# Side-chain edits at the interface of a nanobody and a bacterial helicase

The target is a bacterial helicase, possibly a single domain of it, with this sequence: MHTIDKNADGERRNIIYFDLETQKSAREVGGWSYVDRMKLAIAATFSTADQQYTTFQEADVERLINQLTKADLIVGFNLKGFDYVVLRPYTRINLWQLPTFDMLEHVRRTLGFRLSLDALAKETLRESKSADGLQSLRWWKAGKIDLVAEYCRKDVEITKRLYEYACQHGYLLFRGRDGRVRRVNTTSW

The starting binder is a nanobody (VHH) with this sequence: QVQLVESGGGLVQAGDSLRLSCAASGRTEDILSSGWFRQALGKEREFVAVIYHNDGDTYYTDSVKGRFTISRDNAKNTVYLQMNSLKPEDTAVYYCARAVEYYGIAGILPDEYDYWGQGTQVTVSS

Structure prediction before any mutation:
């Protein structure tokens, strides 16, 4: 483990892996400048202190935010550019001040360009996503909330497995433009 | 559902500038990233530049850094590639591309882009 195992109180460090799905698409809210109008459909977290997944609907958003504010670290993918923007209307807390490890941000800094979560998962974990955000939106609009929750929780699981792999091995894998498998250096994670 | 039309190509001399435009029509509100690729005769299509619509971040392939600038005009639904200090090795068909994937954002790989234009020829003579 490359990080401190305990928080300031001497308790085991609580990492919260986090992802969410929205009620509305960028199209429905008028473009990517209006992510804060998309509204929370389902969020999911995994707490390392509790070793449990938790799912939240919009009515549970205060409880979600409370969990995030108590975390020693929040880990996710594009949290600063997307998830926190979706949550901003629900709270007065400045979510960007929370202790955050945004995997997209770190990948971008290391490589000079961005990679998708699926691109990393495909090569690193031999996993392909079975659905995308548009499918999640279709499920939400059809009232299939359990499918949205399952999809969201799966993305949290993939995010957690990628972060753990990176901490353990010092790299993540992706397929480059020449068709060859390449590494993202993660020794500083 | 999205149609892309490139324009602005042509024949120029080394050292000259060109500005390529990529106008999009159709349902474009879902587009998160826009890129430029190029394909020289006998070579594979290669990444040139990308701009992300949500925060304006950009990335360029090394051979064009400092010479090319990607930009967008939201009101016109148009993405531009300003190409300065052109070299003969910049000769290629230039393609614009757009991606709707907002989770795991498109980067440098052509397969990550959902919509493509027909291409515009840029020829730089020595």
């Amino acid at each position: 483990m490359h990080t401190i195992d305990k928080n300031a109180d001497g308790e085991r460090r609580n990492i919260i892996y986090f992802d969410l799905e929205t009620q509305k698409s960028a199209r429905e809210v008028g473009g990517w400048s209006y992510v804060d109008r998309m509204k929370l459909a389902i969020a999911a977290t995994f707490s390392t202190a509790d070793q449990q997944y938790t799912t939240f609907q919009e009515a549970d958003v205060e409880r979600l935010i409370n969990q995030l504010t108590k975390a020693d670290l929040i880990v996710g993918f594009n949290l600063k550019g997307f998830d926190y923007v979706v949550l901003r209307p629900y709270t007065r807390i400045n979510l960007w001040q929370l202790p955050t490890f945004d995997m997209l941000e770190h990948v971008r800094r290391t490589l000079g360009f961005r990679l998708s979560l699926d691109a990393l998962a495909k090569e690193t974990l031999r996993e392909s996503k079975s659905a995308d955000g548009l499918q999640s939106l279709r499920w939400w609009k059809a009232g299939k909330i359990d499918l949205v929750a399952e999809y969201c929780r799966k993305d949290v699981e993939i995010t957690k497995r990628l972060y753990e792999y990176a901490c353990q091995h010092g790299y993540l894998l992706f397929r480059g433009r020449d068709g060859r498998v390449r590494r993202v250096n993660t020794t500083s994670w | 559902q999205v149609q892309l039309v490139e324009s602005g190509g042509g024949l120029v001399q080394a050292g000259d500038s060109l500005r390529l435009s990529c106008a999009a029509s159709g349902r474009t509100e879902d587009i998160l990233s826009s890129g430029w690729f190029r394909q020289a005769l006998g070579k594979e299509r290669e990444f040139v530049a990308v701009i992300y619509h949500n925060d304006g971040d950009t990335y360029y392939t090394d051979s064009v850094k400092g010479r090319f600038t990607i930009s967008r005009d939201n009101a016109k639904n148009t993405v531009y590639l300003q190409m300065n200090s052109l070299k003969p090795e910049d000769t290629a068909v230039y393609y614009c591309a757009r991606a709707v994937e907002y989770y795991g954002i498109a980067g440098i790989l052509p397969d990550e882009y959902d919509y493509w234009g027909q291409g515009t020829q840029v020829t730089v003579s020595s």

All structures and effects on binding described here are computed, and none is measured. Residues are numbered sequentially along each chain, without an antibody numbering scheme.

The site mixes arginines with hydrophobic side chains. In the starting model, the binder's CDR1 loop lies against target Arg27 and Trp32, while CDR2 faces target Arg108 and the loop from Gly112 to Arg114. CDR3 spreads across target Phe82, Leu104, Phe113 and Arg177. Each design is made from the running best and compared with it.

## CDR2 and its neighbouring loops

N54H+I108V is inferior by the score to the starting design. Binder Asn54 originally grazes target Trp32, Gly81 and Arg114, and binder Ile108 rests on target Phe113. The edited binder cannot be placed reliably on the target. Histidine may fit poorly, or the shorter valine may lose its reach to Phe113, but the two effects cannot be separated.

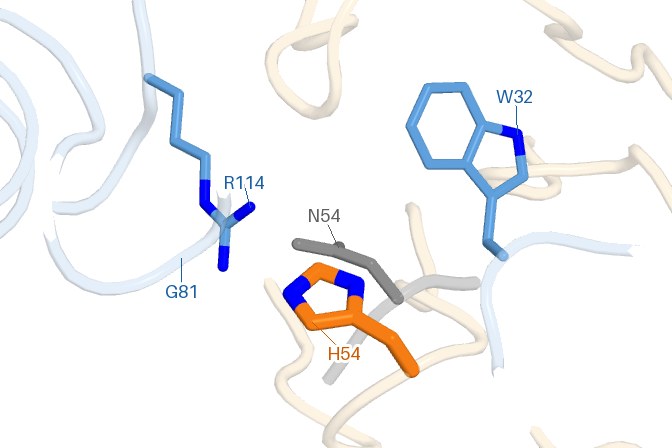
N54H is shown beside target Trp32, Gly81 and Arg114, with the old side chain in gray, the new one in orange and target residues in blue. These views use one predicted model apiece and draw its polar contacts as dashes; a bond that most other predictions lack is treated as absent in the text.

D55G+Y103L is far inferior by the score. Binder Asp55 forms a salt bridge with target Arg114 that glycine cannot make, whereas binder Tyr103 has no consistent partner on the target. The lost charge is the more obvious suspect, although the paired edits and the lack of a dependable model leave the cause open.

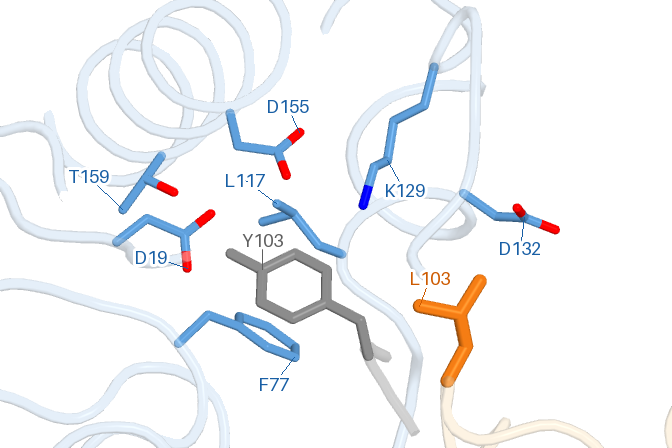
Y103L is shown with nearby target residues, including Phe77, Leu117 and Asp132.

The single edit Y52L also gives a far inferior design. The ring of binder Tyr52 lies against target Arg114, and with leucine there the complex has no well-defined arrangement. An aromatic face suits the flat, positively charged end of arginine, so hydrophobicity alone is probably not enough here.

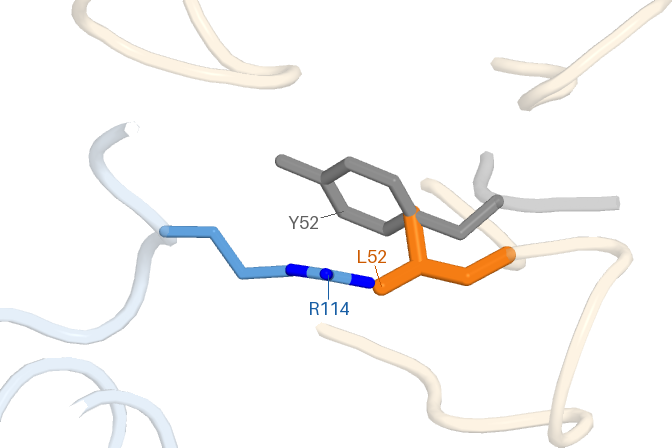
Y52L is shown next to target Arg114.

By the score, D30F+G104L is inferior to the start. Binder Asp30 leans on target Arg27 and hydrogen-bonds to its backbone, while its own backbone bonds to target Trp32. Binder Gly104 makes no lasting contact at this stage. Phenylalanine cannot supply the side-chain hydrogen bond, and leucine may restrict CDR3, but the new model is too uncertain to implicate either.

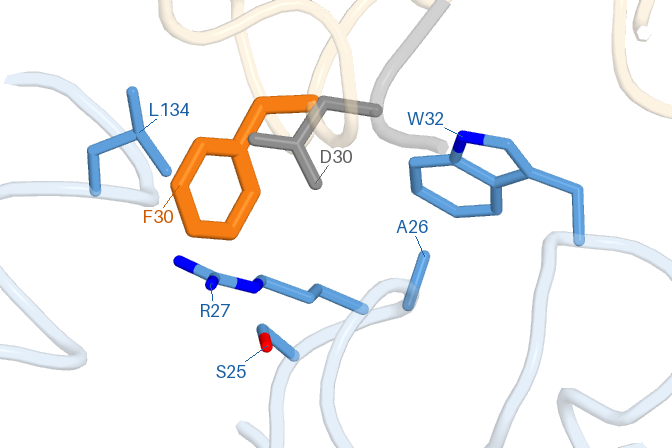
D30F is shown with target Ala26, Arg27 and Trp32 among its neighbours.

Y59W leaves the score about level and is not kept. Like the tyrosine, binder Trp59 covers target Gly112 and Phe113, which suggests that either ring serves this surface. A salt bridge appears elsewhere, between binder Glu46 and target Arg177, without a net benefit.

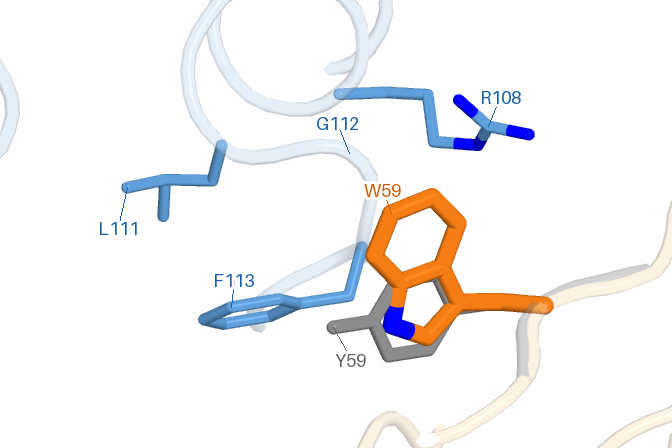
Y59W is shown against target Arg108, Leu111, Gly112 and Phe113.

Y52E+G104L scores as far inferior, so the starting design remains the running best. Glutamate might seem a natural partner for target Arg114, yet it removes the ring that lies on that residue, and no credible complex emerges. The result agrees with an aromatic preference at binder position 52, though G104L may share the blame.

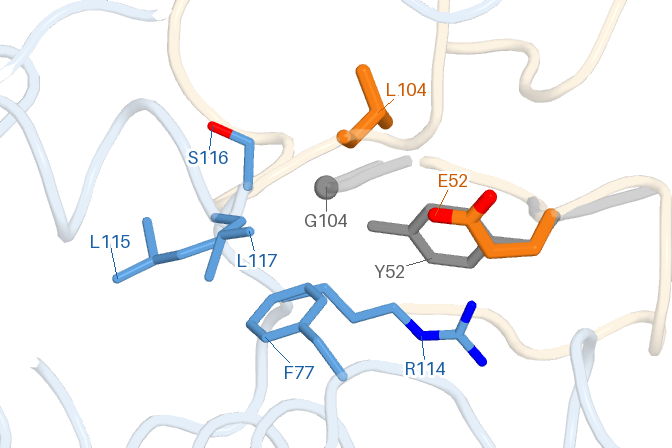
Y52E+G104L is laid onto the earlier design's pose, near target Phe77 and Arg114 to Leu117.

## CDR1 and CDR3 at target Trp32, Asp132 and Arg177

I31V+E101R is superior by the score and becomes the running best. Binder residue 31 hydrogen-bonds to target Trp32 through its backbone, and valine preserves that bond. Binder Glu101 has no regular contact, while Arg101 just reaches target Asp132. Replacing a negative charge with a positive one near an aspartate is a plausible benefit, but the contact is marginal and this design alone does not isolate it.

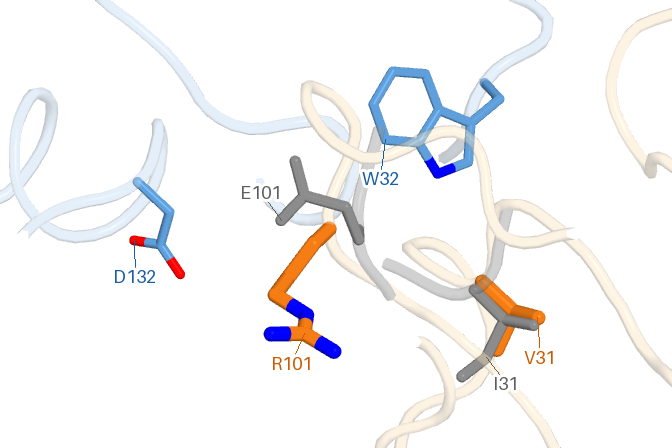
I31V+E101R is shown with target Trp32 and Asp132.

With L32W+I105L the design is superior again, and both edits are carried forward. Binder residue 32 stays against target Trp32, now offering a broad aromatic surface. Binder Ile105 touches target Leu104 and Arg114, whereas Leu105 settles among target Leu115, Phe174, Gly176 and Arg177 as the binder shifts position.

In the new arrangement, binder Tyr102 hydrogen-bonds to the backbone of target Leu115 and rests on Ser116, and binder Gly104 makes a backbone-to-backbone hydrogen bond with that serine. In exchange, Tyr102 leaves target Trp32 and Gly133, and binder Asp30 leaves target Ala26. The gain could come from aromatic packing, the reseated CDR3 or both.

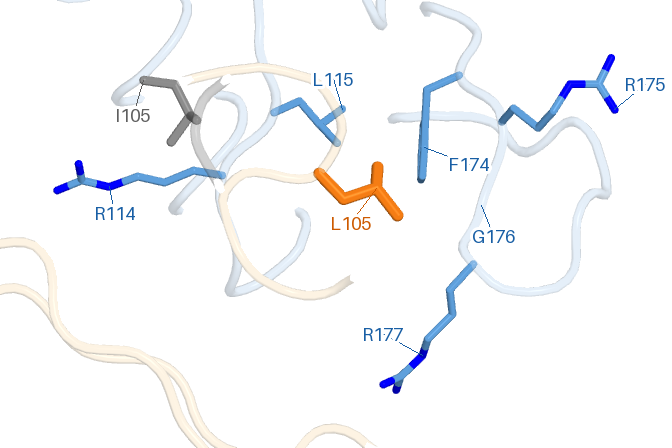
I105L is shown with the old binder laid onto the new pose, beside target Arg114, Leu115 and Phe174 to Arg177.

The reversion V31I makes no appreciable difference to the score, and Val31 stays. Either residue makes the same backbone hydrogen bond to target Trp32. This indifference points to E101R as the useful half of I31V+E101R, although the surrounding interface has since changed.

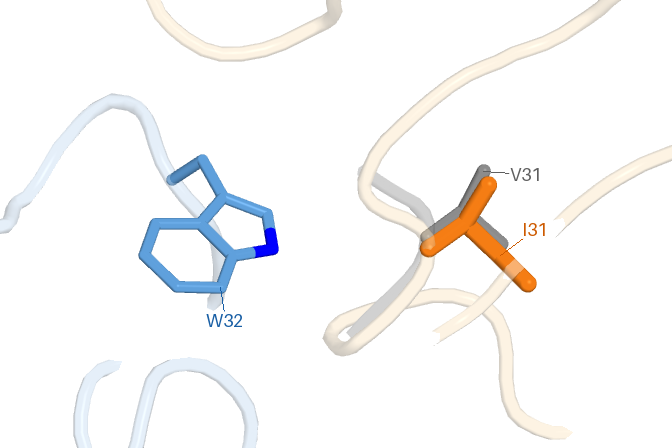
V31I is shown beside target Trp32.

L109D yields a design that is inferior by the score. Binder Leu109 lies along target Arg177, and aspartate keeps that contact while adding a salt bridge. The arginine also gains a contact with binder Pro110 and loses one with binder Ile108. The new charge pair may fail to repay the cost of stripping water from the aspartate and giving up leucine's nonpolar surface.

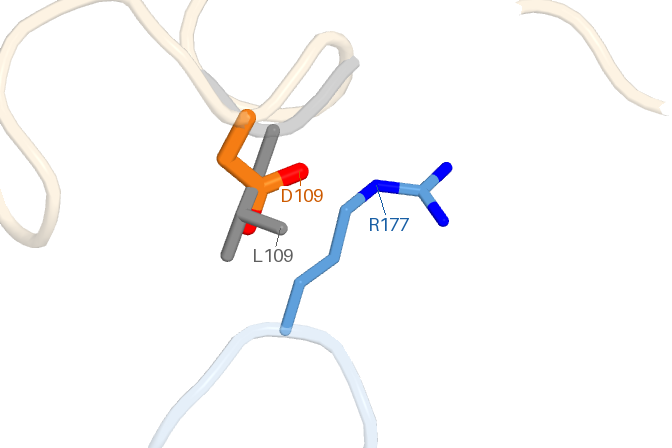
L109D is shown next to target Arg177.

V31I+W32L is likewise inferior to the running best. Both binder positions keep their contacts with target Trp32. Binder Tyr102, however, exchanges its contacts with target Leu115 and Ser116 for a hydrogen bond to Arg114, and a salt bridge from binder Arg101 to target Asp132 does not compensate. Because V31I alone is neutral, the loss points to W32L. The larger tryptophan probably packs better and may help to hold CDR3 in place.

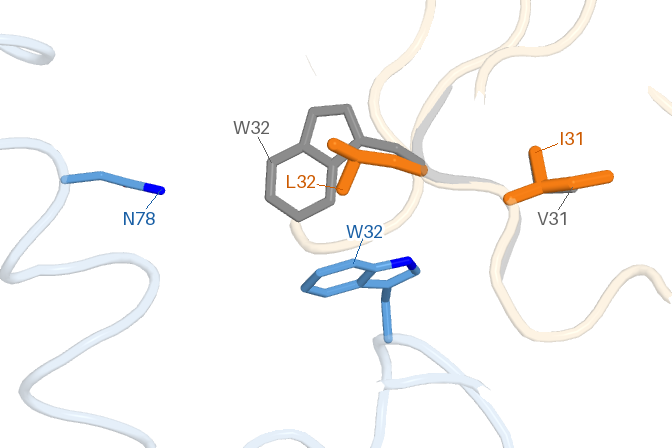
V31I+W32L is shown with target Trp32 and Asn78.

## CDR2 between target Arg108 and Trp32

The score places D57Y far below the running best. Binder Asp57 forms salt bridges with both target Arg108 and Arg114, and the tyrosine variant finds no convincing position on the target. A bulky, neutral ring apparently cannot stand in for a compact negative charge shared by these arginines.

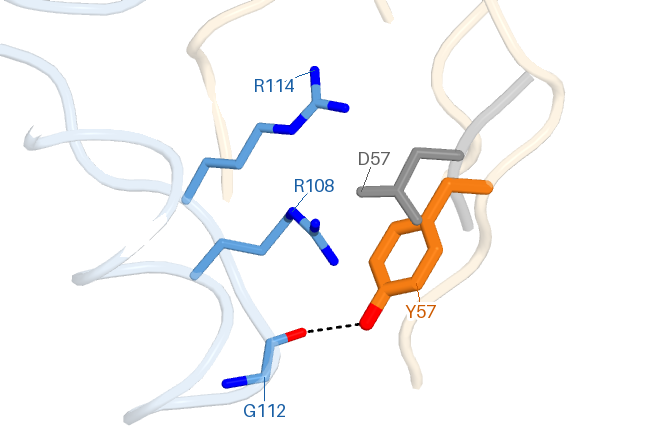
D57Y is shown with target Arg108, Gly112 and Arg114.

D55R+Y103F is also far inferior by the score. Arginine puts a like charge where binder Asp55 pairs with target Arg114, while phenylalanine removes the hydroxyl from binder Tyr103, which only brushes target Ser116. The resulting model is too uncertain to interpret. Both designs that remove Asp55 fare very poorly, as expected if its salt bridge matters, but both also alter Tyr103.

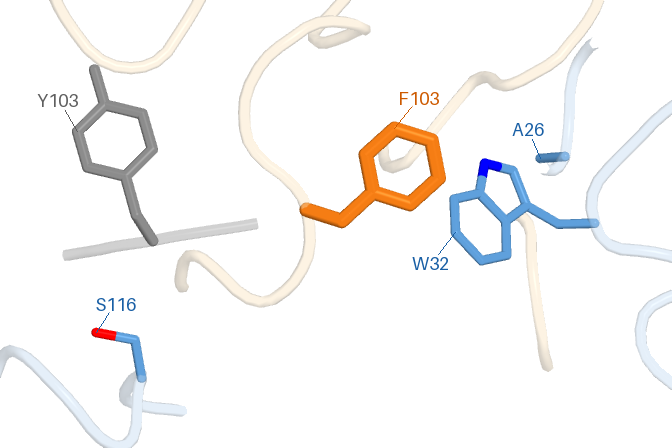
Y103F is laid onto the earlier design's pose, with target Ala26, Trp32 and Ser116.

N54I proves superior by the score and joins the running best. Where binder Asn54 only skims the surface, Ile54 nestles against target Trp32, Val35 and Phe82. Binder His53 also comes to rest on target Trp32, although binder Asp30 loses its backbone hydrogen bond to that residue. This hydrophobic patch appears to suit a branched nonpolar side chain better than asparagine, and perhaps better than the polar histidine tried earlier alongside I108V.

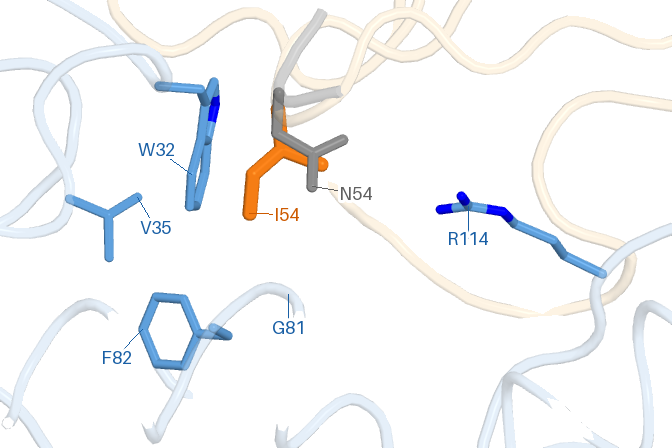
N54I is shown among target Trp32, Val35, Gly81, Phe82 and Arg114.

## Backbone and side-chain contacts of CDR1 and CDR3

V31T is roughly equal by the score and is not adopted. Threonine retains the backbone hydrogen bond to target Trp32, and a contact between binder Glu29 and target Arg27 disappears at no evident cost. Isoleucine, valine and threonine thus behave alike, as might be expected where the contact runs through the main chain.

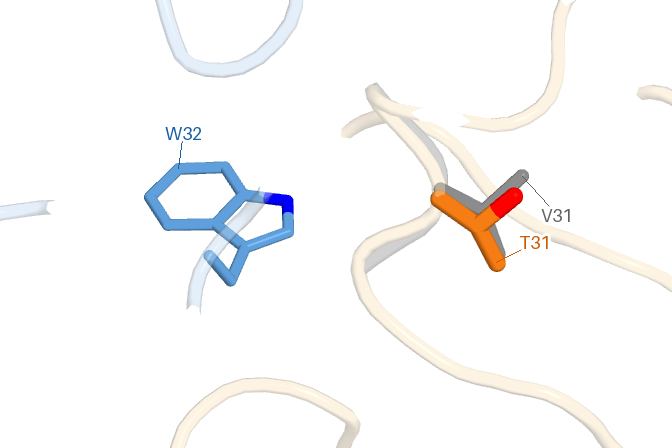
V31T is shown beside target Trp32.

G104S makes the design far inferior. In the running best, the backbone of binder Gly104 is hydrogen-bonded to target Ser116, and the serine variant has no trustworthy placement. Even a small side chain may obstruct this close approach, or the loop may need a backbone shape that glycine adopts most easily. Either explanation is compatible with the poor results of the paired designs containing G104L.

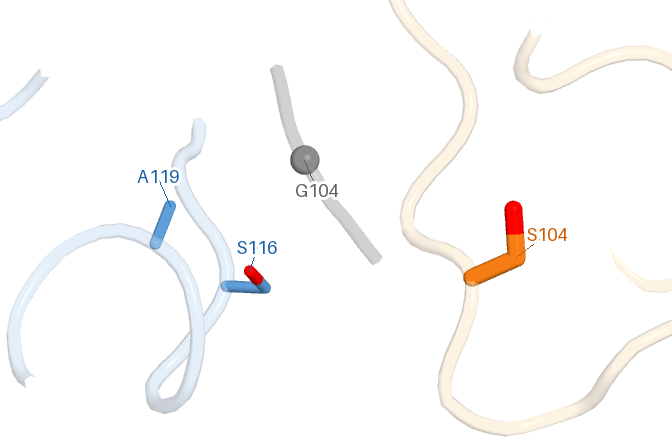
G104S is laid onto the earlier design's pose, near target Ser116 and Ala119.

I108L is superior by the score and is kept. Binder Ile108 sits mainly on target Phe113, while Leu108 engages both Phe113 and Arg177. The two side chains are the same size, so the gain probably reflects shape, with leucine's more distant branch point better placed to span these residues.

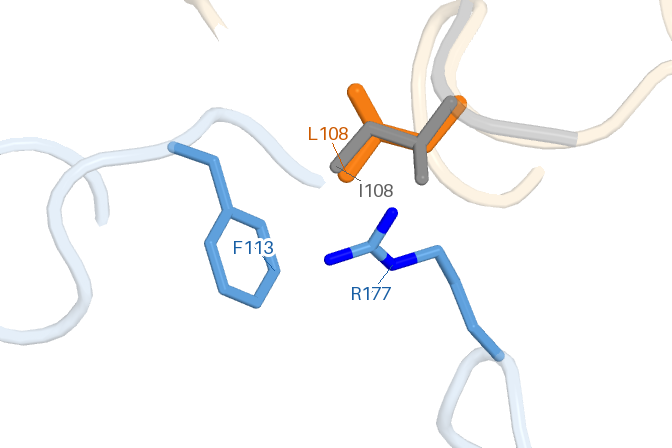
I108L is shown with target Phe113 and Arg177.

## The whole interface

The best design overall carries I31V+L32W+N54I+E101R+I105L+I108L. It is far superior to the start by the score, and its interface is predicted with confidence.

Its sequence is: QVQLVESGGGLVQAGDSLRLSCAASGRTEDVWSSGWFRQALGKEREFVAVIYHIDGDTYYTDSVKGRFTISRDNAKNTVYLQMNSLKPEDTAVYYCARAVRYYGLAGLLPDEYDYWGQGTQVTVSS

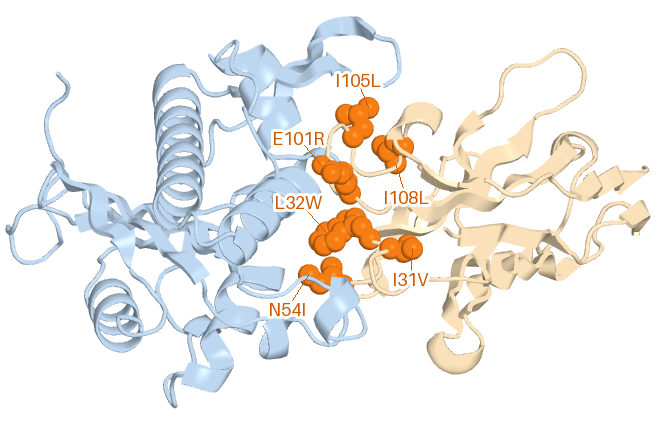
The final complex is shown with the target in pale blue, the binder in pale orange and the side chains that differ from the start as orange spheres.

The predictions favor a CDR2 that meets target Arg108 and Arg114 with negative charge and an aromatic ring. Binder Asp57 and Tyr52 have the clearest support, and Asp55 probably contributes too. On the patch around target Trp32, they favor tryptophan at binder position 32 and a branched hydrophobic residue, isoleucine, at 54.

In CDR3, the models prefer glycine at 104, which joins binder Tyr102 in hydrogen-bonding to target Leu115 and Ser116. They favor leucines at 108 and 109, and probably at 105, against the surface formed by target Phe113, Leu115, Phe174 and Arg177. Arginine at binder position 101, which forms a salt bridge with target Asp132 in the final model, is a likely further benefit.

Binder position 31 tolerates isoleucine, valine or threonine, and position 59 accepts tyrosine or tryptophan. The predictions argue against removing the CDR2 aspartates or the ring at 52, adding a side chain at 104, or trading the leucine at 109 for an acid merely because a target arginine is nearby.